Biochemist: The target is a transcriptional regulator from an Armatimonadota bacterium.

Target sequence: MKLLTIIYDSGIDETMMDLVESLGVSGWTKLSDLLGSGGRGPKLNSAIFPGTNHLLLVAVPDDQVERIRLALRRLQSEFRLKPGITLLCQDVEMLP

Starting minibinder: SSDEELDLLVDFFMEALKKLAELAKKGATKEEVIKALEEIAKKAKEEGVEKFKKIVEELIKKYENEPISNMEFMKLLYKDINTRLLGVPKR

Co-folded model of the target and the binder:
């Protein structure tokens, strides 16, 4: 099993969730409205309206990682501003 | 061309976000916010980007009659405009 951590610009949340649902993952956990620094994407932050990220945790079989990685990169490339998406992958054991 | 129109759409969304941040710092009212966004929308229509005007009018109507503060009104508009900006297709 792999744990995928997907960090993305909160502005694409609807599109990200539509994609994640279409991928048929068994489940996800989301942390919303997180502050961060040093990502990719448009530089539209303001002191009064700071930009935020969401973080998804998704546990997937090893053979699904590449399919999901390519889908996230395709999603990113469909938009003129290429919204920021960070994908991290860790070995994990899902306990009963 | 569609590329030129999409670039202008991006530019008008960025202008709207900048204006919202300015208005929020000044403590603007809903009426002042609506007027400012409608002025940008009129300019966008005159430059051939009527899609920007349609989106801004849709978003204003979504929140203008909600029982929310002036600051929350601007926050929701900022969030929704940012979402539309990030959703502009490559082509």
């Amino acid at each position: 099993m792999k744990l995928l951590t997907i960090i993305y610009d909160s502005g694409i949340d609807e599109t990200m969730m539509d994609l994640v649902e279409s991928l048929g993952v068994s489940g996800w956990t989301k942390l919303s409205d997180l502050l961060g620094s040093g990502g990719r994407g448009p530089k539209l932050n303001s002191a009064i309206f700071p930009g935020t990220n969401h973080l998804l945790l998704v546990a997937v079989p090893d053979d699904q990682v590449e399919r999901i990685r390519l889908a996230l990169r395709r999603l990113q490339s469909e938009f003129r501003l290429k919204p920021g998406i960070t994908l991290l992958c860790q070995d994990v054991e899902m306990l009963p | 061309s569609s590329d030129e129109e999409l670039d202008l759409l991006v530019d008008f969304f960025m202008e709207a976000l900048k204006k919202l941040a300015e208005l929020a710092k000044k403590g603007a009212t809903k009426e002042e916010v609506i007027k400012a966004l409608e002025e940008i929308a009129k300019k966008a229509k005159e430059e051939g980007v009527e899609k920007f005007k349609k989106i801004v009018e849709e978003l204003i109507k979504k929140y203008e009659n909600e029982p929310i503060s002036n600051m929350e009104f601007m926050k929701l508009l900022y969030k929704d405009i940012n979402t539309r900006l990030l959703g502009v297709p490559k082509r």

Structural biologist: All structures and outcomes here are computed predictions, untested by experiment.

Biochemist: Is the binder variant D7P+A24V+Y78M predicted to bind the target worse?

Structural biologist: Yes, far worse, with no reliable pose. In the starting binder, D7 forms a salt bridge with target R80, A24 packs against target I48 and F49, and Y78 hydrogen-bonds to the target's L44 backbone. Proline could disrupt the first helix and methionine lacks tyrosine's hydroxyl, but their effects can't be separated.

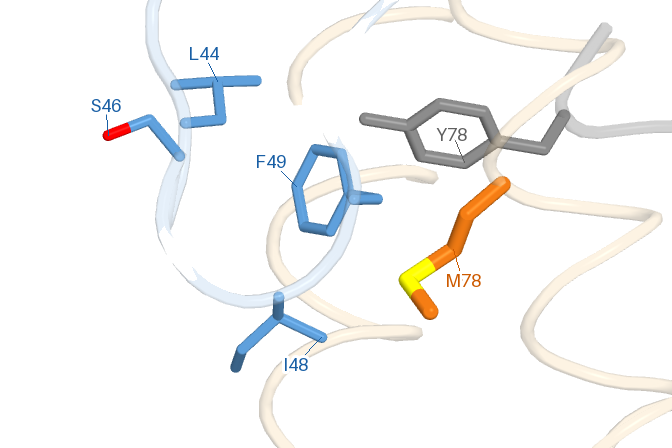
Y78M near target L44, S46, I48 and F49, with the old side chain gray, the new one orange and target residues blue. Only one of the repeated predictions is pictured each time, with dashes for its possible hydrogen bonds; a bond that most other predictions lack is treated as absent in the text.

Biochemist: Should G87L+V88D be considered a gain-of-binding variant?

Structural biologist: No, it loses much predicted binding and finds no convincing placement. Binder G87 only grazes target F79, while V88 pairs backbones with target R80 and packs against it. Leucine's bulk or aspartate's charge might disturb that pairing. The starting sequence remains the working design.

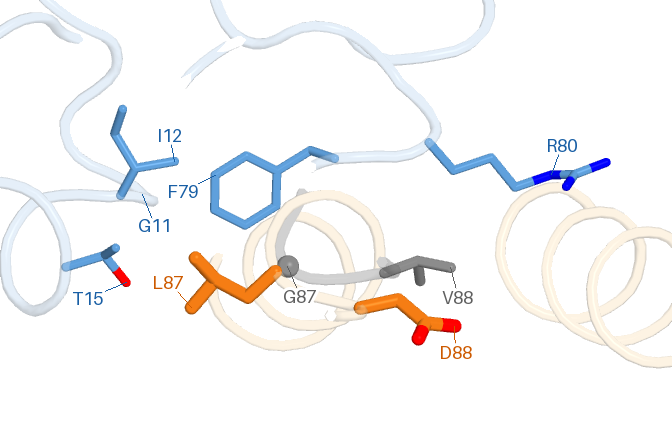
G87L+V88D near target G11, I12, T15, F79 and R80.

Biochemist: Claim: G87N+K90L is a better predicted binder than the working design. Agree or disagree?

Structural biologist: Agree, it is predicted to bind better and becomes the working design. Where glycine offered little, binder N87 hydrogen-bonds to target T15 and the G11 backbone, and rests against F79. Binder L90 retains lysine's backbone bonds to target E78 and R80. The new contacts suggest asparagine's amide matters, though neither substitution appears alone.

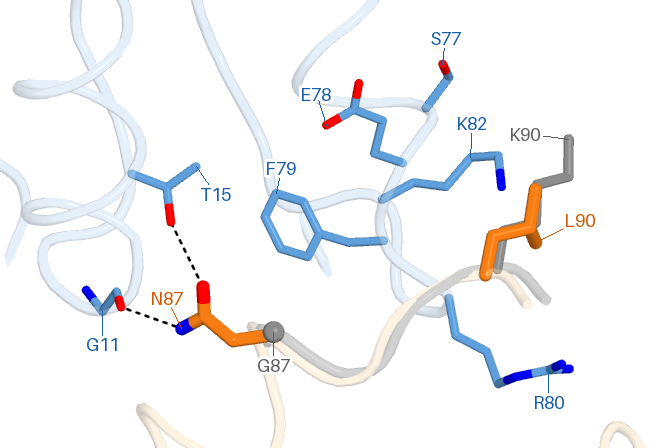
G87N+K90L among target G11, T15 and S77 through R80.

Biochemist: Does V88F+P89A+L90F hold on to the target more tightly?

Structural biologist: Seemingly not; its modelled grip loosens greatly, leaving the pose uncertain. Binder V88 and L90 normally bond to the target's backbone at R80 and E78, with P89 between them. Adding aromatic bulk while removing a rigid proline may unsettle this tail.

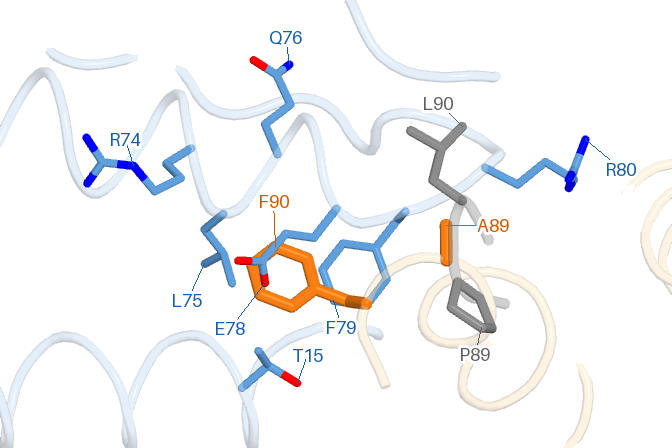
P89A and L90F, laid onto the earlier pose, near target T15, E78, F79 and R80.

Biochemist: Would V10S be considered an affinity-maturing change?

Structural biologist: No, it erodes predicted affinity. Valine, on the binder's first helix, packs against target R80, which serine hardly reaches. Arginine has a hydrocarbon stem beneath its charged tip, and that stem probably favors a nonpolar neighbor.

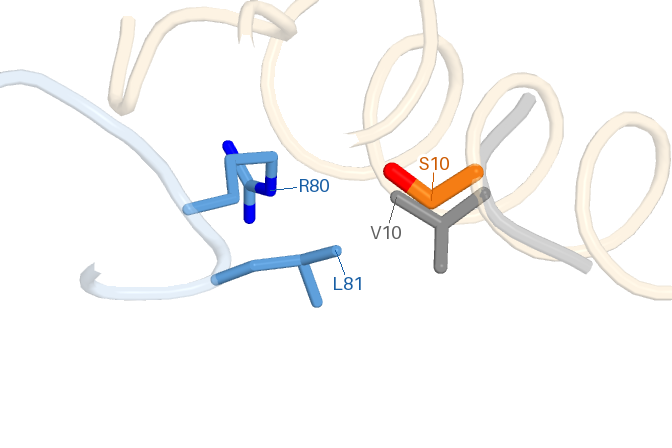
V10S beside target R80 and L81.

Biochemist: Is A21Q expected to bind worse?

Structural biologist: No, better in the prediction, so it carries forward. Alanine, further along the binder's first helix, only brushes target S46, I48 and F49. Glutamine hydrogen-bonds to the target's I48 backbone and lies against P50, while binder M71 gains contact with I48. A longer polar side chain apparently suits this loop's available backbone.

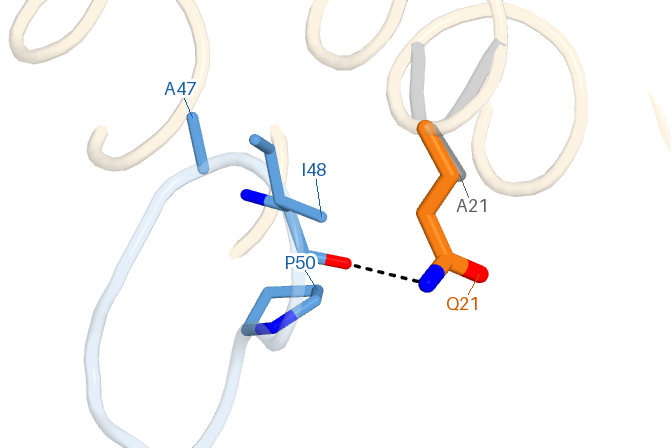
A21Q near target A47, I48 and P50, with the old binder laid onto the new pose.

Biochemist: Should F12Y count as a gain-of-binding variant?

Structural biologist: No, the predicted effect is about neutral. Neither ring at this position in the binder's first helix touches the target steadily, so the added hydroxyl has no evident partner there. The working design keeps F12.

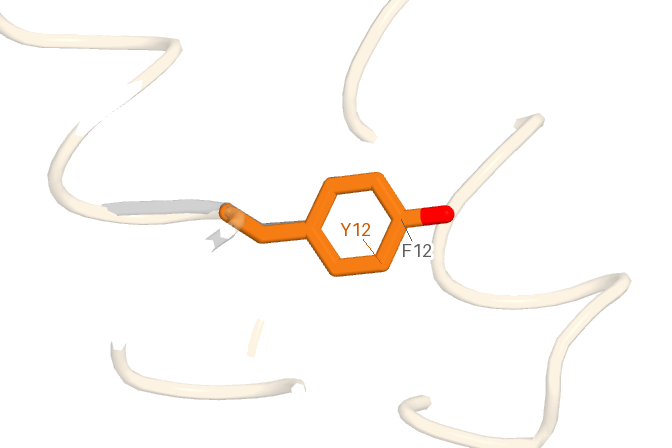
F12Y, with no target residue close enough to draw.

Biochemist: Claim: L6K+L90G is the better predicted binder. Agree or disagree?

Structural biologist: Disagree; it is modelled to bind worse. Binder K6 packs against target R80 as leucine does, but brings positive charges together. Binder G90 preserves the tail's backbone bonds yet loses leucine's contact with target F79. Either could contribute.

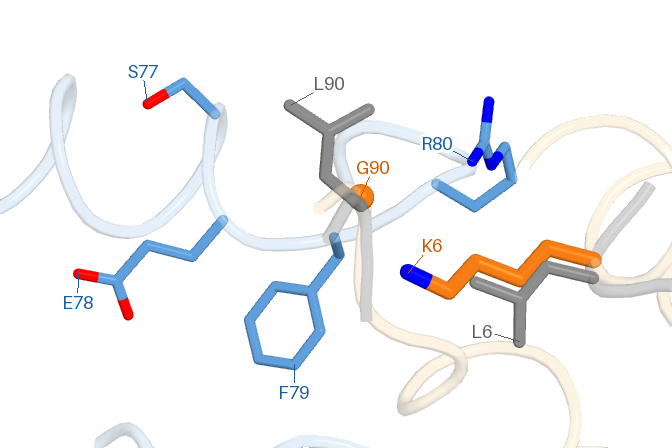
L6K+L90G near target S77, E78, F79 and R80.

Biochemist: Does M14E+K45E+E47Q hold on more tightly?

Structural biologist: Seemingly yes, by prediction, and all three substitutions join the working design. The contacts don't explain why. Binder position 14 only skims target L81 before and after, and positions 45 and 47, on the second helix, make no lasting target contact. The binder becomes more negative, but any benefit from that is conjecture.

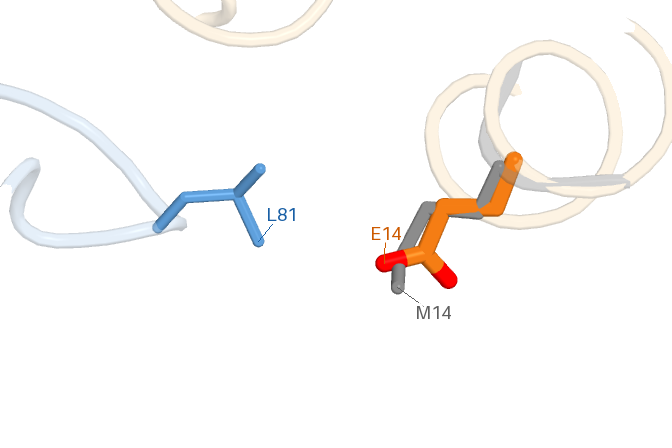
M14E beside target L81.

Biochemist: Would K75G be an affinity-maturing change?

Structural biologist: No, predicted affinity falls sharply. From the binder's fourth helix, lysine lies along target N45, S46 and A47; glycine loses all of that. The long side chain probably supports this loop, and glycine may also weaken the helix.

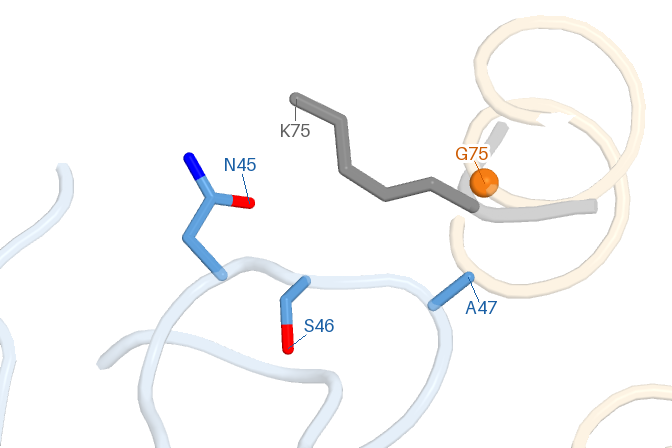
K75G beside target N45, S46 and A47.

Biochemist: Is L6A+L85S predicted to bind worse?

Structural biologist: Yes, much worse. Binder A6 still meets target R80, but S85, on the fourth helix, gives up most of leucine's contact with target L81. Binder N87 also leaves target F79. Binder V10 and L86 pick up target L81, and P89 gains a backbone bond to target R80, apparently too little to offset shrinking both leucines.

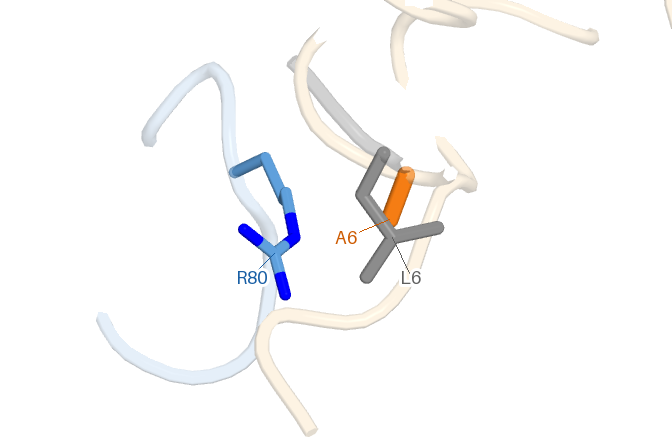
L6A beside target R80.

Biochemist: Should Y78M+L86A be considered a gain-of-binding variant?

Structural biologist: No, the computed loss is large. Binder position 78 trades target P50 for A47. Binder L86 covers target D9, G11 and I12, whereas alanine reaches only G11. Binder Q21 and A24 also lose packing on the target loop around I48. Both substitutions plausibly weaken the fit, despite an added backbone bond from binder P89 to target R80.

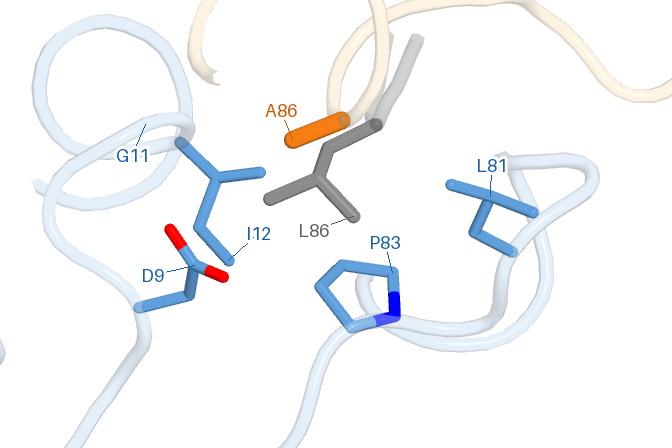
L86A near target D9, G11, I12, L81 and P83.

Biochemist: Claim: D3E+L6I+R91F improves on the working design in the predictions. Agree or disagree?

Structural biologist: Disagree; its predicted binding is weaker. Binder D3 forms a salt bridge with target R80 that the longer glutamate fails to keep. Binder I6 still packs there, while terminal F91 loses arginine's faint contact. The missing bridge is a plausible cause, though not isolated.

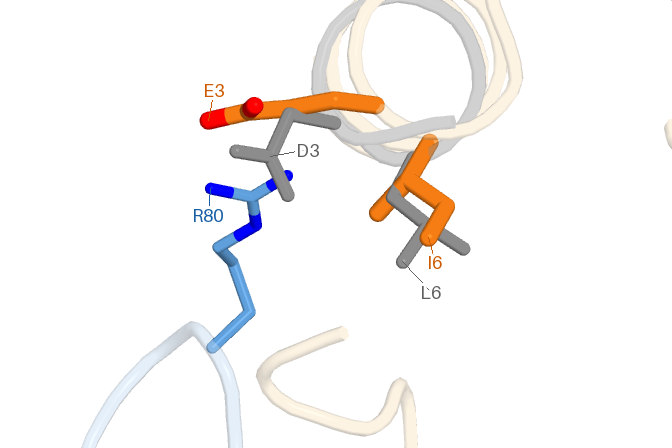
D3E and L6I beside target R80.

Biochemist: Does L6R hold on more tightly?

Structural biologist: Seemingly not; the computed grip loosens. The new arginine retains leucine's packing against target R80 but sets like charges close together. This lone substitution supports repulsion as a problem for the earlier lysine too.

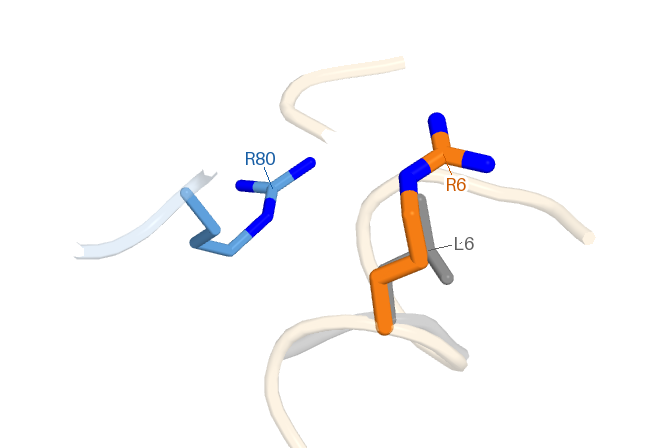
L6R beside target R80.

Biochemist: Would M74A+K75D+P89G mature affinity?

Structural biologist: No, predicted affinity drops steeply, and no dependable pose emerges. Binder M74 only grazes target A47, and P89 lightly touches target E78 through R80, but K75 packs along target N45 through A47. Short, acidic aspartate may be unable to replace it, and glycine could slacken the tail.

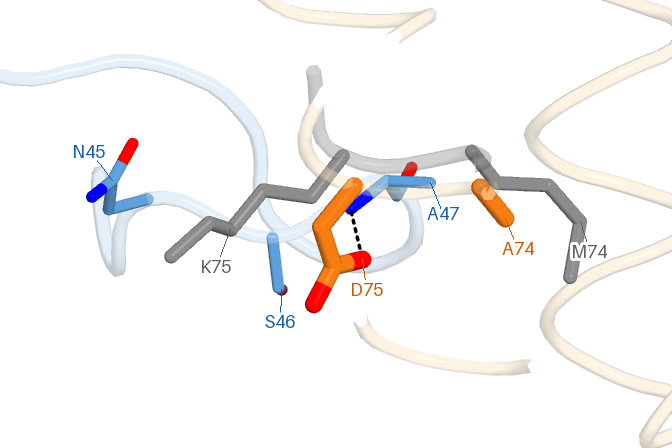
M74A and K75D near target N45, S46 and A47.

Biochemist: Is M74Y+P89N+L90Y expected to bind worse?

Structural biologist: Yes, far worse, with the complex left unresolved. Binder M74 and P89 touch the target lightly, while L90 bonds through its backbone to target E78 and R80. Every variant replacing P89 has lacked a credible pose, hinting that proline shapes the tail, but each also changes other residues.

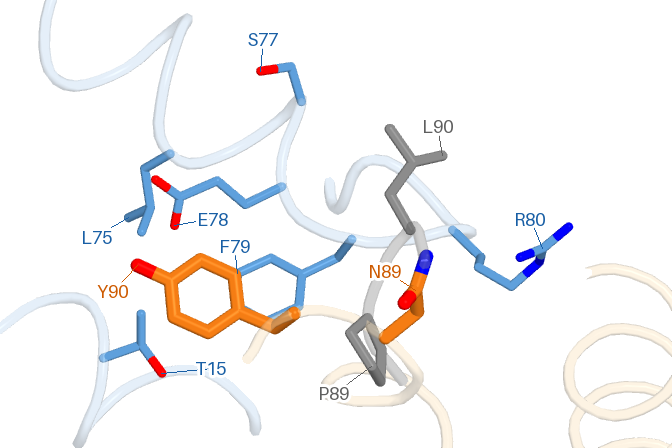
P89N and L90Y, laid onto the earlier pose, near target T15, L75 and S77 through R80.

Biochemist: Should A24V+L86M count as a gain-of-binding variant?

Structural biologist: No, it loses a great deal of predicted binding. Binder V24 keeps target I48 but loses A47, and M86 keeps target D9 and G11 but loses I12. Binder Q21 also loses its hydrogen bond and packing, and M71 leaves target I48. Valine may crowd that loop, or methionine may fit its own site poorly.

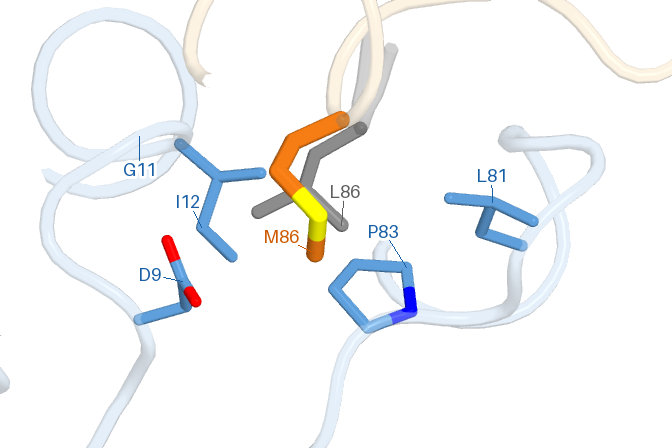
L86M near target D9, G11, I12, L81 and P83.

Biochemist: Claim: L86F is a better predicted binder than the working design. Agree or disagree?

Structural biologist: Disagree; it is predicted to bind far worse. Phenylalanine keeps leucine's contacts and adds target L44, L81 and P83, but the pose shifts. Binder A24 and M74 now meet target F49, and Y78 bonds to the target's L44 backbone, while Q21 loses target I48 and P50. The ring seems to fit only by displacing the binder, so touching more residues need not help.

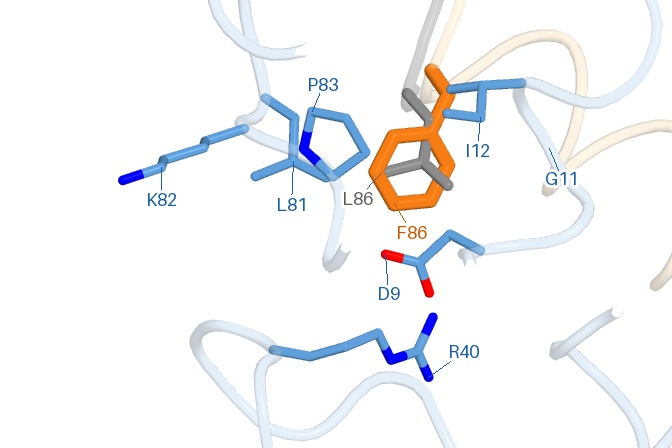
L86F among target D9, G11, I12, R40, L81, K82 and P83.

Biochemist: Which design comes out best overall?

Structural biologist: The one carrying M14E+A21Q+K45E+E47Q+G87N+K90L, with a confidently modelled interface and far better predicted binding than the start.

Final sequence: SSDEELDLLVDFFEEALKKLQELAKKGATKEEVIKALEEIAKKAEEQGVEKFKKIVEELIKKYENEPISNMEFMKLLYKDINTRLLNVPLR

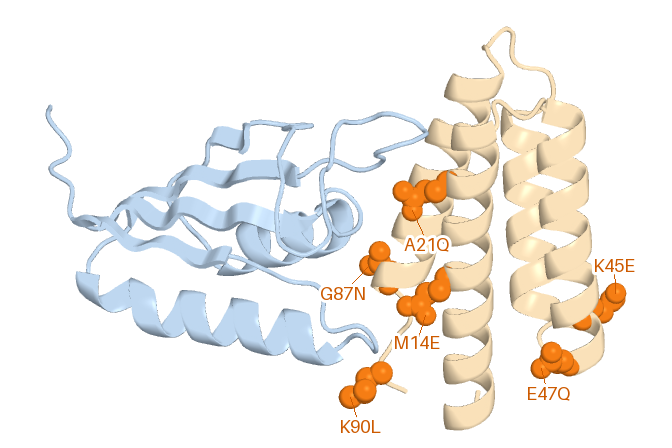
The final complex, with the target pale blue, the binder pale orange and side chains differing from the start as orange spheres.

Biochemist: What does this target want from a binder?

Structural biologist: Around target R80, the predictions favor acidic binder residues D3 and D7 for its charge, nonpolar L6 and V10 for packing, and backbone bonds from V88 and L90, the latter also reaching target E78.

Near target G11, they favor leucine at binder 86 and an amide at 87 that bonds to target G11 and T15, with binder L85 against target L81. Along the target loop from N45 to P50, they favor binder Q21 for backbone hydrogen bonding and the long K75 for packing, supported by small A24, nonpolar M71 and aromatic Y78.

They disfavor positive charge at binder 6, serine at 10, glycine at 75 and phenylalanine at 86. Replacing P89 or enlarging A24 also looks risky, although that evidence comes only from combined substitutions.